The target is a DUF2262 domain-containing protein from an unclassified Nostoc.

Target sequence: MSTNDNDKVKSALDRANSVIRELKHYDKTAKKYAVEQLLKLKNETWLDEGETLTSEEFKNRMTLEGLVFFPDGEAEFYYNDGNLFFGHCILIKMDKHNCFVDASIRG

Starting nanobody, numbered sequentially along the chain: QVQLQESGGGLVQAGGSLRLSCAASGSISGLLQIGWYRQAPGKQRELVAVIEFIIMTYADSVKGRFTISRDNAKNTVYLQMDSLRPEDTAVYYCNAYKSPYDSRQYWGQGTQVTVSS

Backbone model:
Amino acid sequence: MSTNDNDKVKSALDRANSVIRELKHYDKTAKKYAVEQLLKLKNETWLDEGETLTSEEFKNRMTLEGLVFFPDGEAEFYYNDGNLFFGHCILIKMDKHNCFVDASIRG
Amino acid sequence: QVQLQESGGGLVQAGGSLRLSCAASGSISGLLQIGWYRQAPGKQRELVAVIEFIIMTYADSVKGRFTISRDNAKNTVYLQMDSLRPEDTAVYYCNAYKSPYDSRQYWGQGTQVTVSS
Repeated sequence: MSTNDNDKVKSALDRANSVIRELKHYDKTAKKYAVEQLLKLKNETWLDEGETLTSEEFKNRMTLEGLVFFPDGEAEFYYNDGNLFFGHCILIKMDKHNCFVDASIRG
Repeated sequence: QVQLQESGGGLVQAGGSLRLSCAASGSISGLLQIGWYRQAPGKQRELVAVIEFIIMTYADSVKGRFTISRDNAKNTVYLQMDSLRPEDTAVYYCNAYKSPYDSRQYWGQGTQVTVSS
């Protein structure tokens, strides 16, 4: 029989609180993942000619603004981009095993 | 006392969009969690979306279509509903939970959303 959707949502909130208790770790790891996925694109495509951005400068511009936890186990980390991508949002997905698996630019 | 006022409901064709608002007033200091529930005729009320601090979560049935957000300056929580389907037809209620030490929940009066095919 299907599970009560209210219970699934509450379970997702419980997982979110677990992540919040270690938020500094997850924020740091998500930013590291974002650098791995997006820094080269930024330096090759989104900067003025002749300019490059360091990993540390990239991460310092990112500000965590939201976390979404879905009952199916997927989670999303939403970052303000600090104008890295002209005011777009940086979205980083975490799977049900707390591994980061996708980074994209949303706008 | 906390008072919640929903607005933004109405009649819309399938595939359309609506934005619901929940304005909070009164003694809103310490509101911990704000969310949206919905109830269709003959069904139990189901949780749709919740925002608490920077955390958001959604029922599976609305994932990818609905977005909850908050404007702290206006003490207002929004539910953006995109790609609406006839099964989204319900009265939508705003709910708030003030404190982990205060079991009281606060409910709005509801706003009707009707999605025609």

All structures described here are computer models of target and binder, and every binding outcome is a prediction drawn from them.

The first variant introduces V50W/T57Y into the starting nanobody, which serves as the template until a better design replaces it. Both original CDR2 residues rest against the target's helical L13, and T57 also hydrogen-bonds to the backbone of target F69. The pair is predicted to weaken binding and is dropped. No reliable pose emerges, perhaps because the aromatic rings crowd the helix.

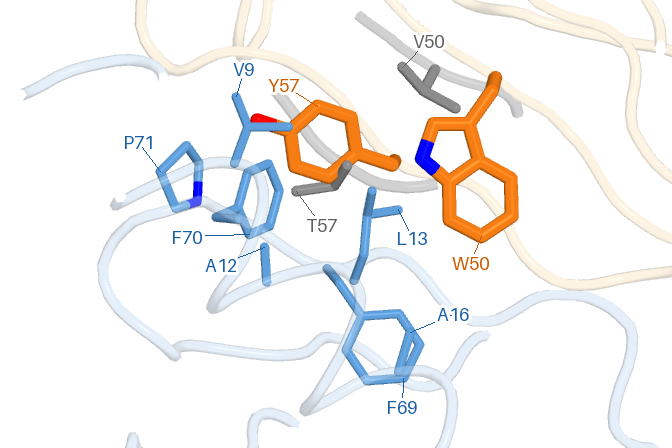
V50W/T57Y near target V9, L13 and F69, with old side chains in gray, new ones in orange and target residues in blue. Here and below, any dashes link polar atoms that lie close in one sampled model; the text counts only contacts that most of the models share.

T57A shortens the same threonine, which lies between target L13 and F69. It comes out ahead in the prediction and becomes the template. Alanine keeps the L13 contact and gives up the hydrogen bond, while binder Y58 gains a backbone bond to F69 and binder I54 reaches target I20. The smaller side chain probably lets CDR2 settle closer to the target strand.

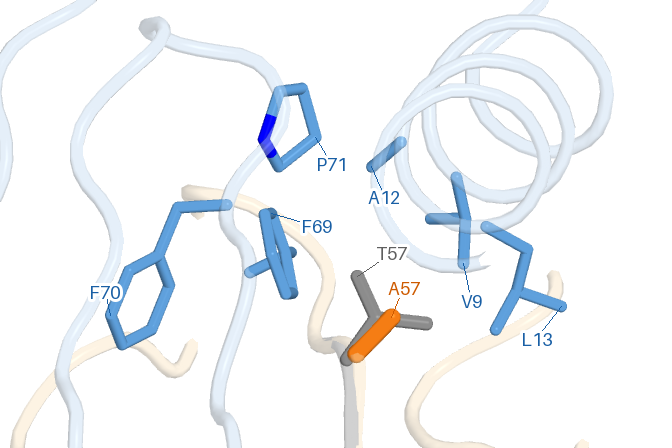
T57A beside target L13 and F69.

V50Y/Y58G changes the valine on target L13 and the CDR2 tyrosine lying over target V68 and F70. This variant underperforms badly in silico, with no dependable pose. Added bulk at 50 or the missing ring at 58 could each be responsible.

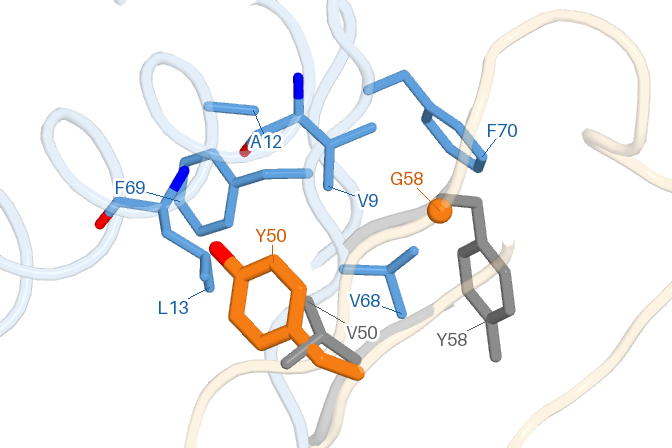
V50Y/Y58G laid onto the template's pose, near target L13, V68 and F70.

In E52Q/Y97I, the CDR2 glutamate only grazes target L13 and N17, and the CDR3 tyrosine has no lasting contact. The combination is predicted to be advantageous, and both mutations are carried forward. Q52 hydrogen-bonds to N17, a natural pairing of amides, while I97 remains off the interface. This variant cannot apportion the gain between them.

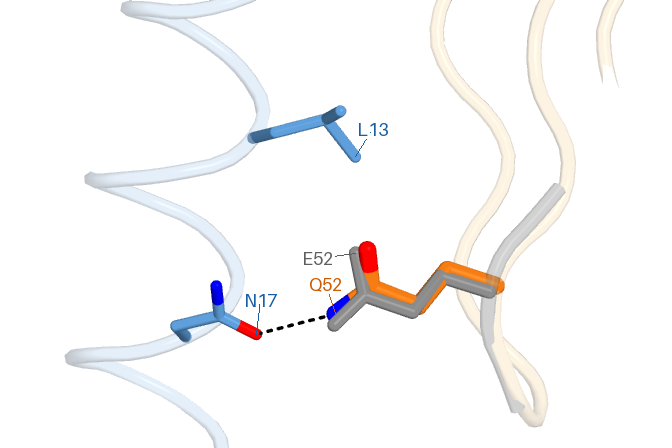
E52Q with target L13 and N17.

G30S/F53S replaces a CDR1 glycine that makes no steady contact and a CDR2 phenylalanine that leans on target I20. The variant outperforms the template in silico and takes its place. Neither serine engages the target consistently, so the contacts leave the improvement unexplained, although the ring at 53 appears dispensable.

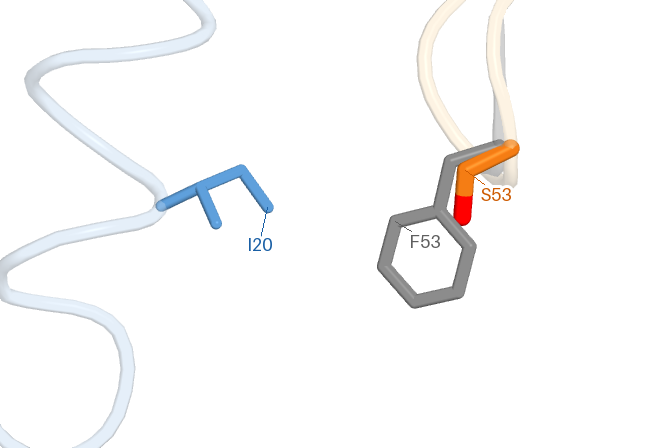
F53S near target I20.

V50G/Y58W removes the side chain touching target L13 and enlarges the ring on target V68 and F70. It is predicted to weaken binding severely, and the model finds no convincing arrangement. Glycine may leave a cavity, or tryptophan may fit the strand poorly.

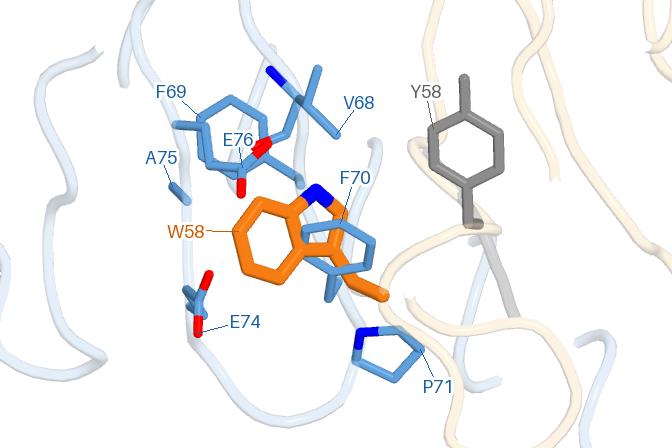
Y58W superimposed on the template's pose, near target V68, F70 and E76.

M56I/A57W alters the middle of the CDR2 strand. Binder M56 covers target G66 and V68 and forms backbone bonds with L67 and F69, while binder A57 touches target L13. The variant falls far behind in the prediction and lacks a trustworthy pose. Tryptophan plausibly overfills a site where alanine does better than threonine, though the isoleucine may contribute.

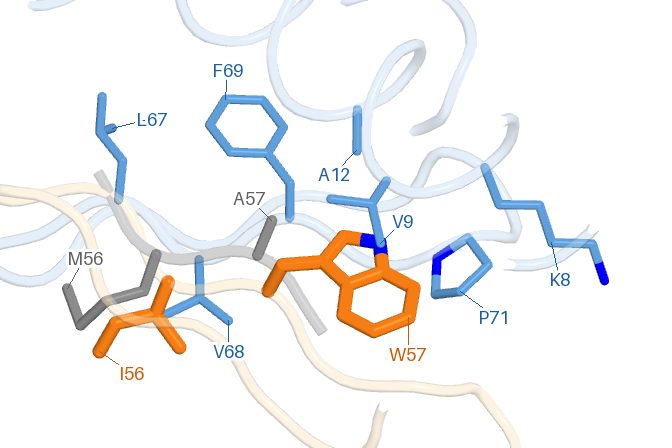
M56I/A57W near target V9, A12, V68 and F69.

V50S/Y58H puts smaller, more polar residues in place of those on target L13 and on V68 and F70. The change is predicted to be highly damaging. The binder's placement is again uncertain, consistent with a loss of hydrophobic cover at either site.

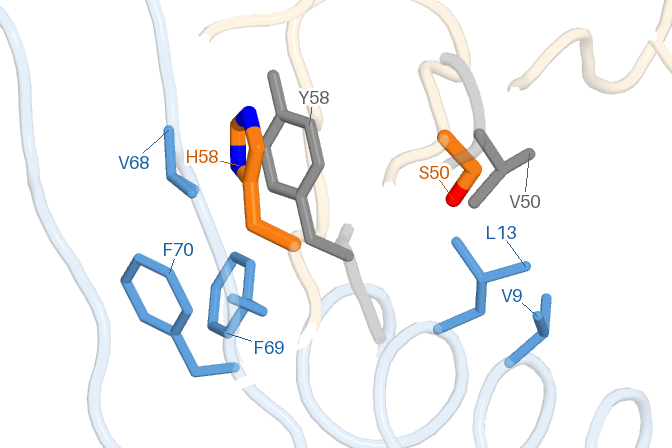
V50S/Y58H near target L13, V68 and F70.

I54M/M56I exchanges the side chains of two residues whose backbones pair with the target strand. Binder I54 contacts target I20 and L67, and binder M56 lies on target G66 and V68. The swap underperforms in silico. The backbone bonds survive, but M54 trades its side-chain contact with L67 for L64, E65 and G66, and I56 no longer reaches G66. The original shapes seem to fit better. Since this variant docks with I56, tryptophan is the likelier cause of the lost pose in M56I/A57W.

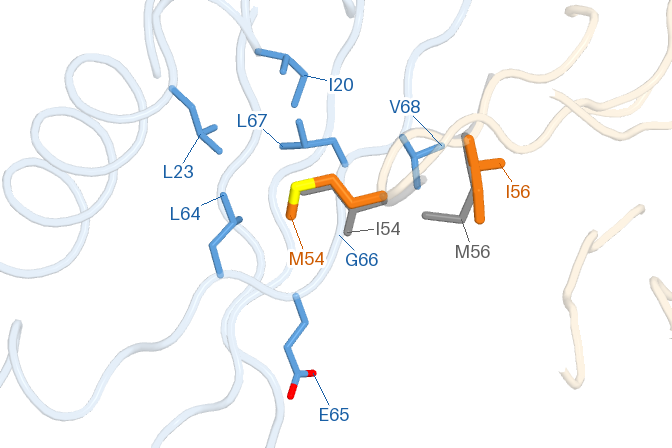
I54M/M56I beside target I20 and the strand from L64 to V68.

I54W/Y58V enlarges the residue on target I20 and L67 and shrinks the one on target V68 and F70. The prediction puts it well behind the template. W54 leaves I20 and spreads onto L23, L64 and G66, while V58 retains the tyrosine's partners. Binder Q52 and D60 also pick up target L13 and D72, respectively. The new contacts evidently do not compensate, perhaps because valine covers less surface or tryptophan sits awkwardly.

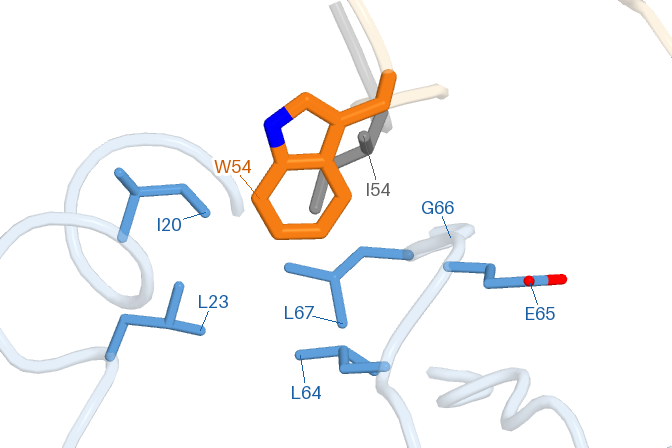
I54W among target I20, L23, L64 and L67.

S103P changes a CDR3 serine that has no regular contact with the target. It is predicted to be tolerated, with no real gain, and the template stands. Proline also stays clear of the target, which probably explains the indifference.

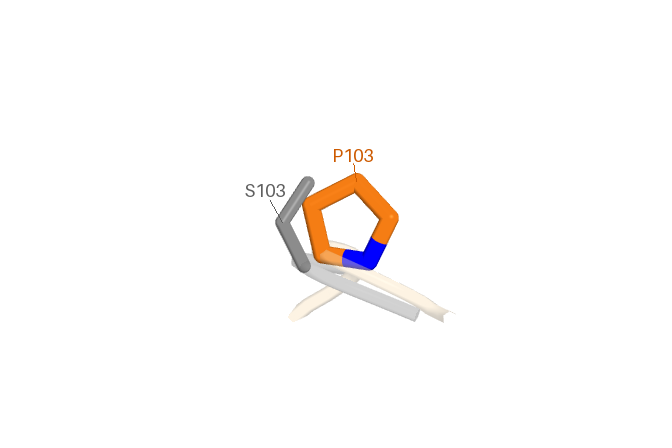
S103P, with no target residue close enough to be drawn.

A59G removes a CDR2 methyl group that just brushes target V9 and P71. This mutation is predicted to weaken binding sharply. Glycine makes the same marginal contacts, so they do not account for the loss. Its flexibility may loosen the backbone next to binder Y58.

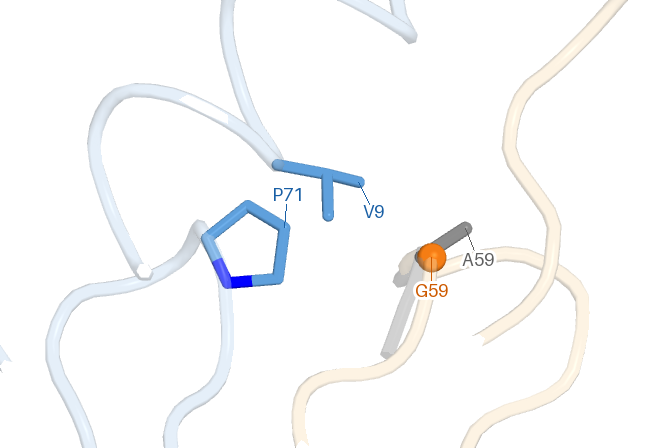
A59G near target V9 and P71.

I55Q/Y58P replaces the CDR2 isoleucine nestled against target A16 and I20, along with the tyrosine on target V68 and F70. The variant underperforms heavily in silico and yields no credible pose. Glutamine brings polarity to a hydrophobic patch, and proline lacks both the ring and the backbone NH used in strand pairing. Either could be costly.

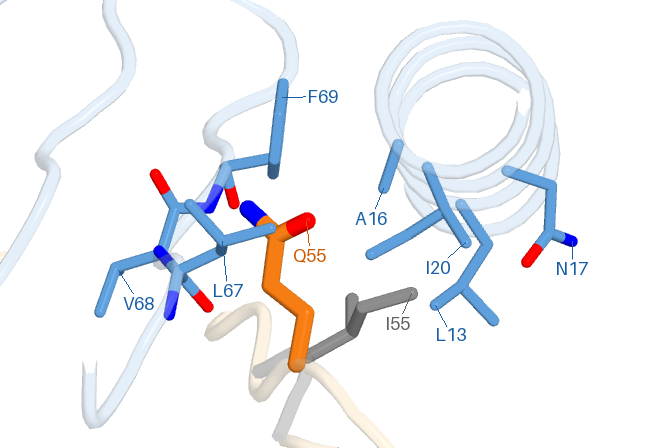
I55Q overlaid on the template's pose, near target A16, I20 and L67.

I55T/Y58F makes more conservative substitutions at the same positions, again opposite target A16 and I20 and target V68 and F70. It is predicted to be strongly damaging. Both residues keep their partners, and T55 adds target L67. However, binder I54 loses its side-chain contact with L67, and binder Q52 exchanges its bond to target N17 for contact with L13. A polar residue at 55 or the missing hydroxyl at 58 may matter, but the two effects cannot be separated.

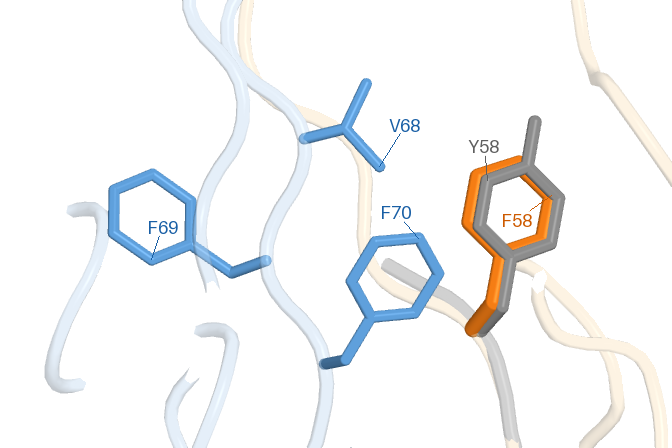
Y58F beside target V68, F69 and F70.

Y58R alone replaces the ring that rests on target V68 and F70. It comes out far behind in the prediction, without a well-defined pose. A flexible, charged chain is probably a poor substitute on this hydrophobic surface. Position 58 is thus sensitive in itself, and may have contributed to the losses in the earlier pairs.

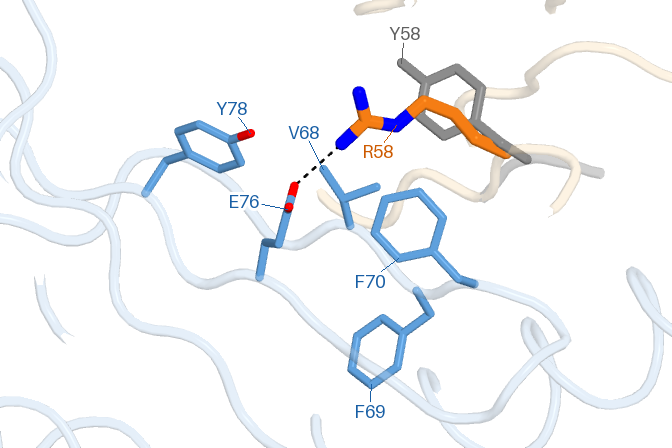
Y58R near target V68, F70, E76 and Y78.

Q52E restores the original glutamate in place of the glutamine bonded to target N17. Predicted binding is essentially unchanged, and the template keeps Q52. E52 loses the hydrogen bond but touches target L13, while binder I55 gains contact with L13 and N17. The bond therefore seems optional, and the earlier gain may owe something to Y97I, although the background has since changed.

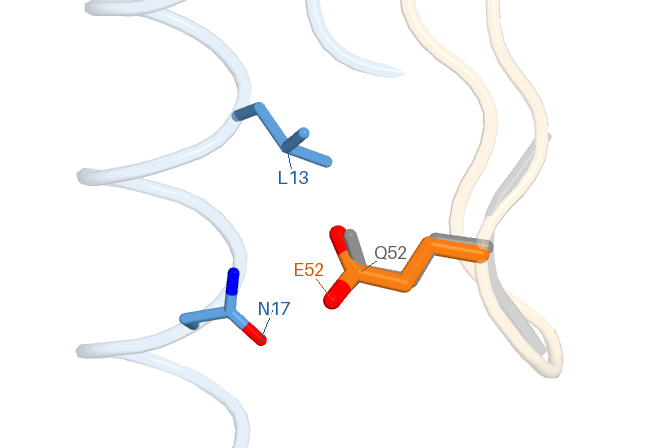
Q52E with target L13 and N17.

The best design overall carries G30S/E52Q/F53S/T57A/Y97I. It far outperforms the starting nanobody in silico, though its modeled interface is only moderately certain.

Final sequence: QVQLQESGGGLVQAGGSLRLSCAASGSISSLLQIGWYRQAPGKQRELVAVIQSIIMAYADSVKGRFTISRDNAKNTVYLQMDSLRPEDTAVYYCNAIKSPYDSRQYWGQGTQVTVSS

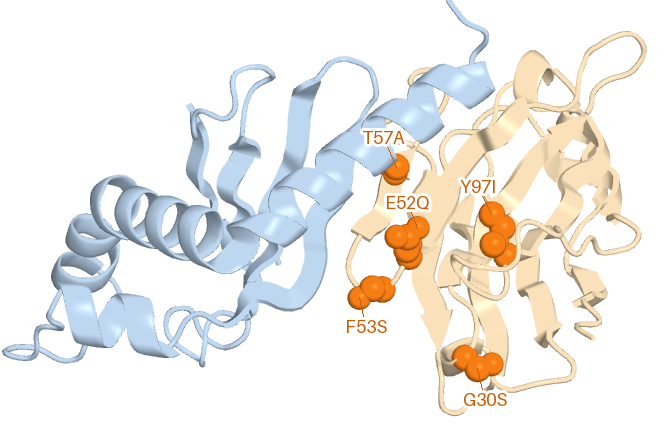
The final complex, with the target in pale blue, the binder in pale orange and the side chains that differ from the start as orange spheres.

Against this target, the predictions favor a CDR2 strand whose backbone, at binder positions 54, 56 and 58, pairs with target L67 and F69. On the helix side, they favor medium-sized aliphatic residues, with V50 on target L13, I54 on I20 and L67, and I55 on A16 and I20. Along the strand, they favor M56 over target G66 and V68, and Y58 over V68 and F70. The preferences at 50, 54, 55 and 56 rest on paired mutations only. Single mutations support a small alanine at 57, alanine over glycine at 59, and tyrosine over arginine at 58, where no variant carrying a replacement matches the template.

The framework supplies further modeled contacts that remain untested: binder R45 and L47 bond to target N6, and binder K63 forms salt bridges with target D72 and E74. Position 52 accepts glutamine or glutamate, 53 needs no ring, and 103 tolerates proline. The predictions argue against bulk at 57, glycine at 59, loss of the tyrosine at 58 and, less certainly, large changes in size or polarity on the hydrophobic face of CDR2.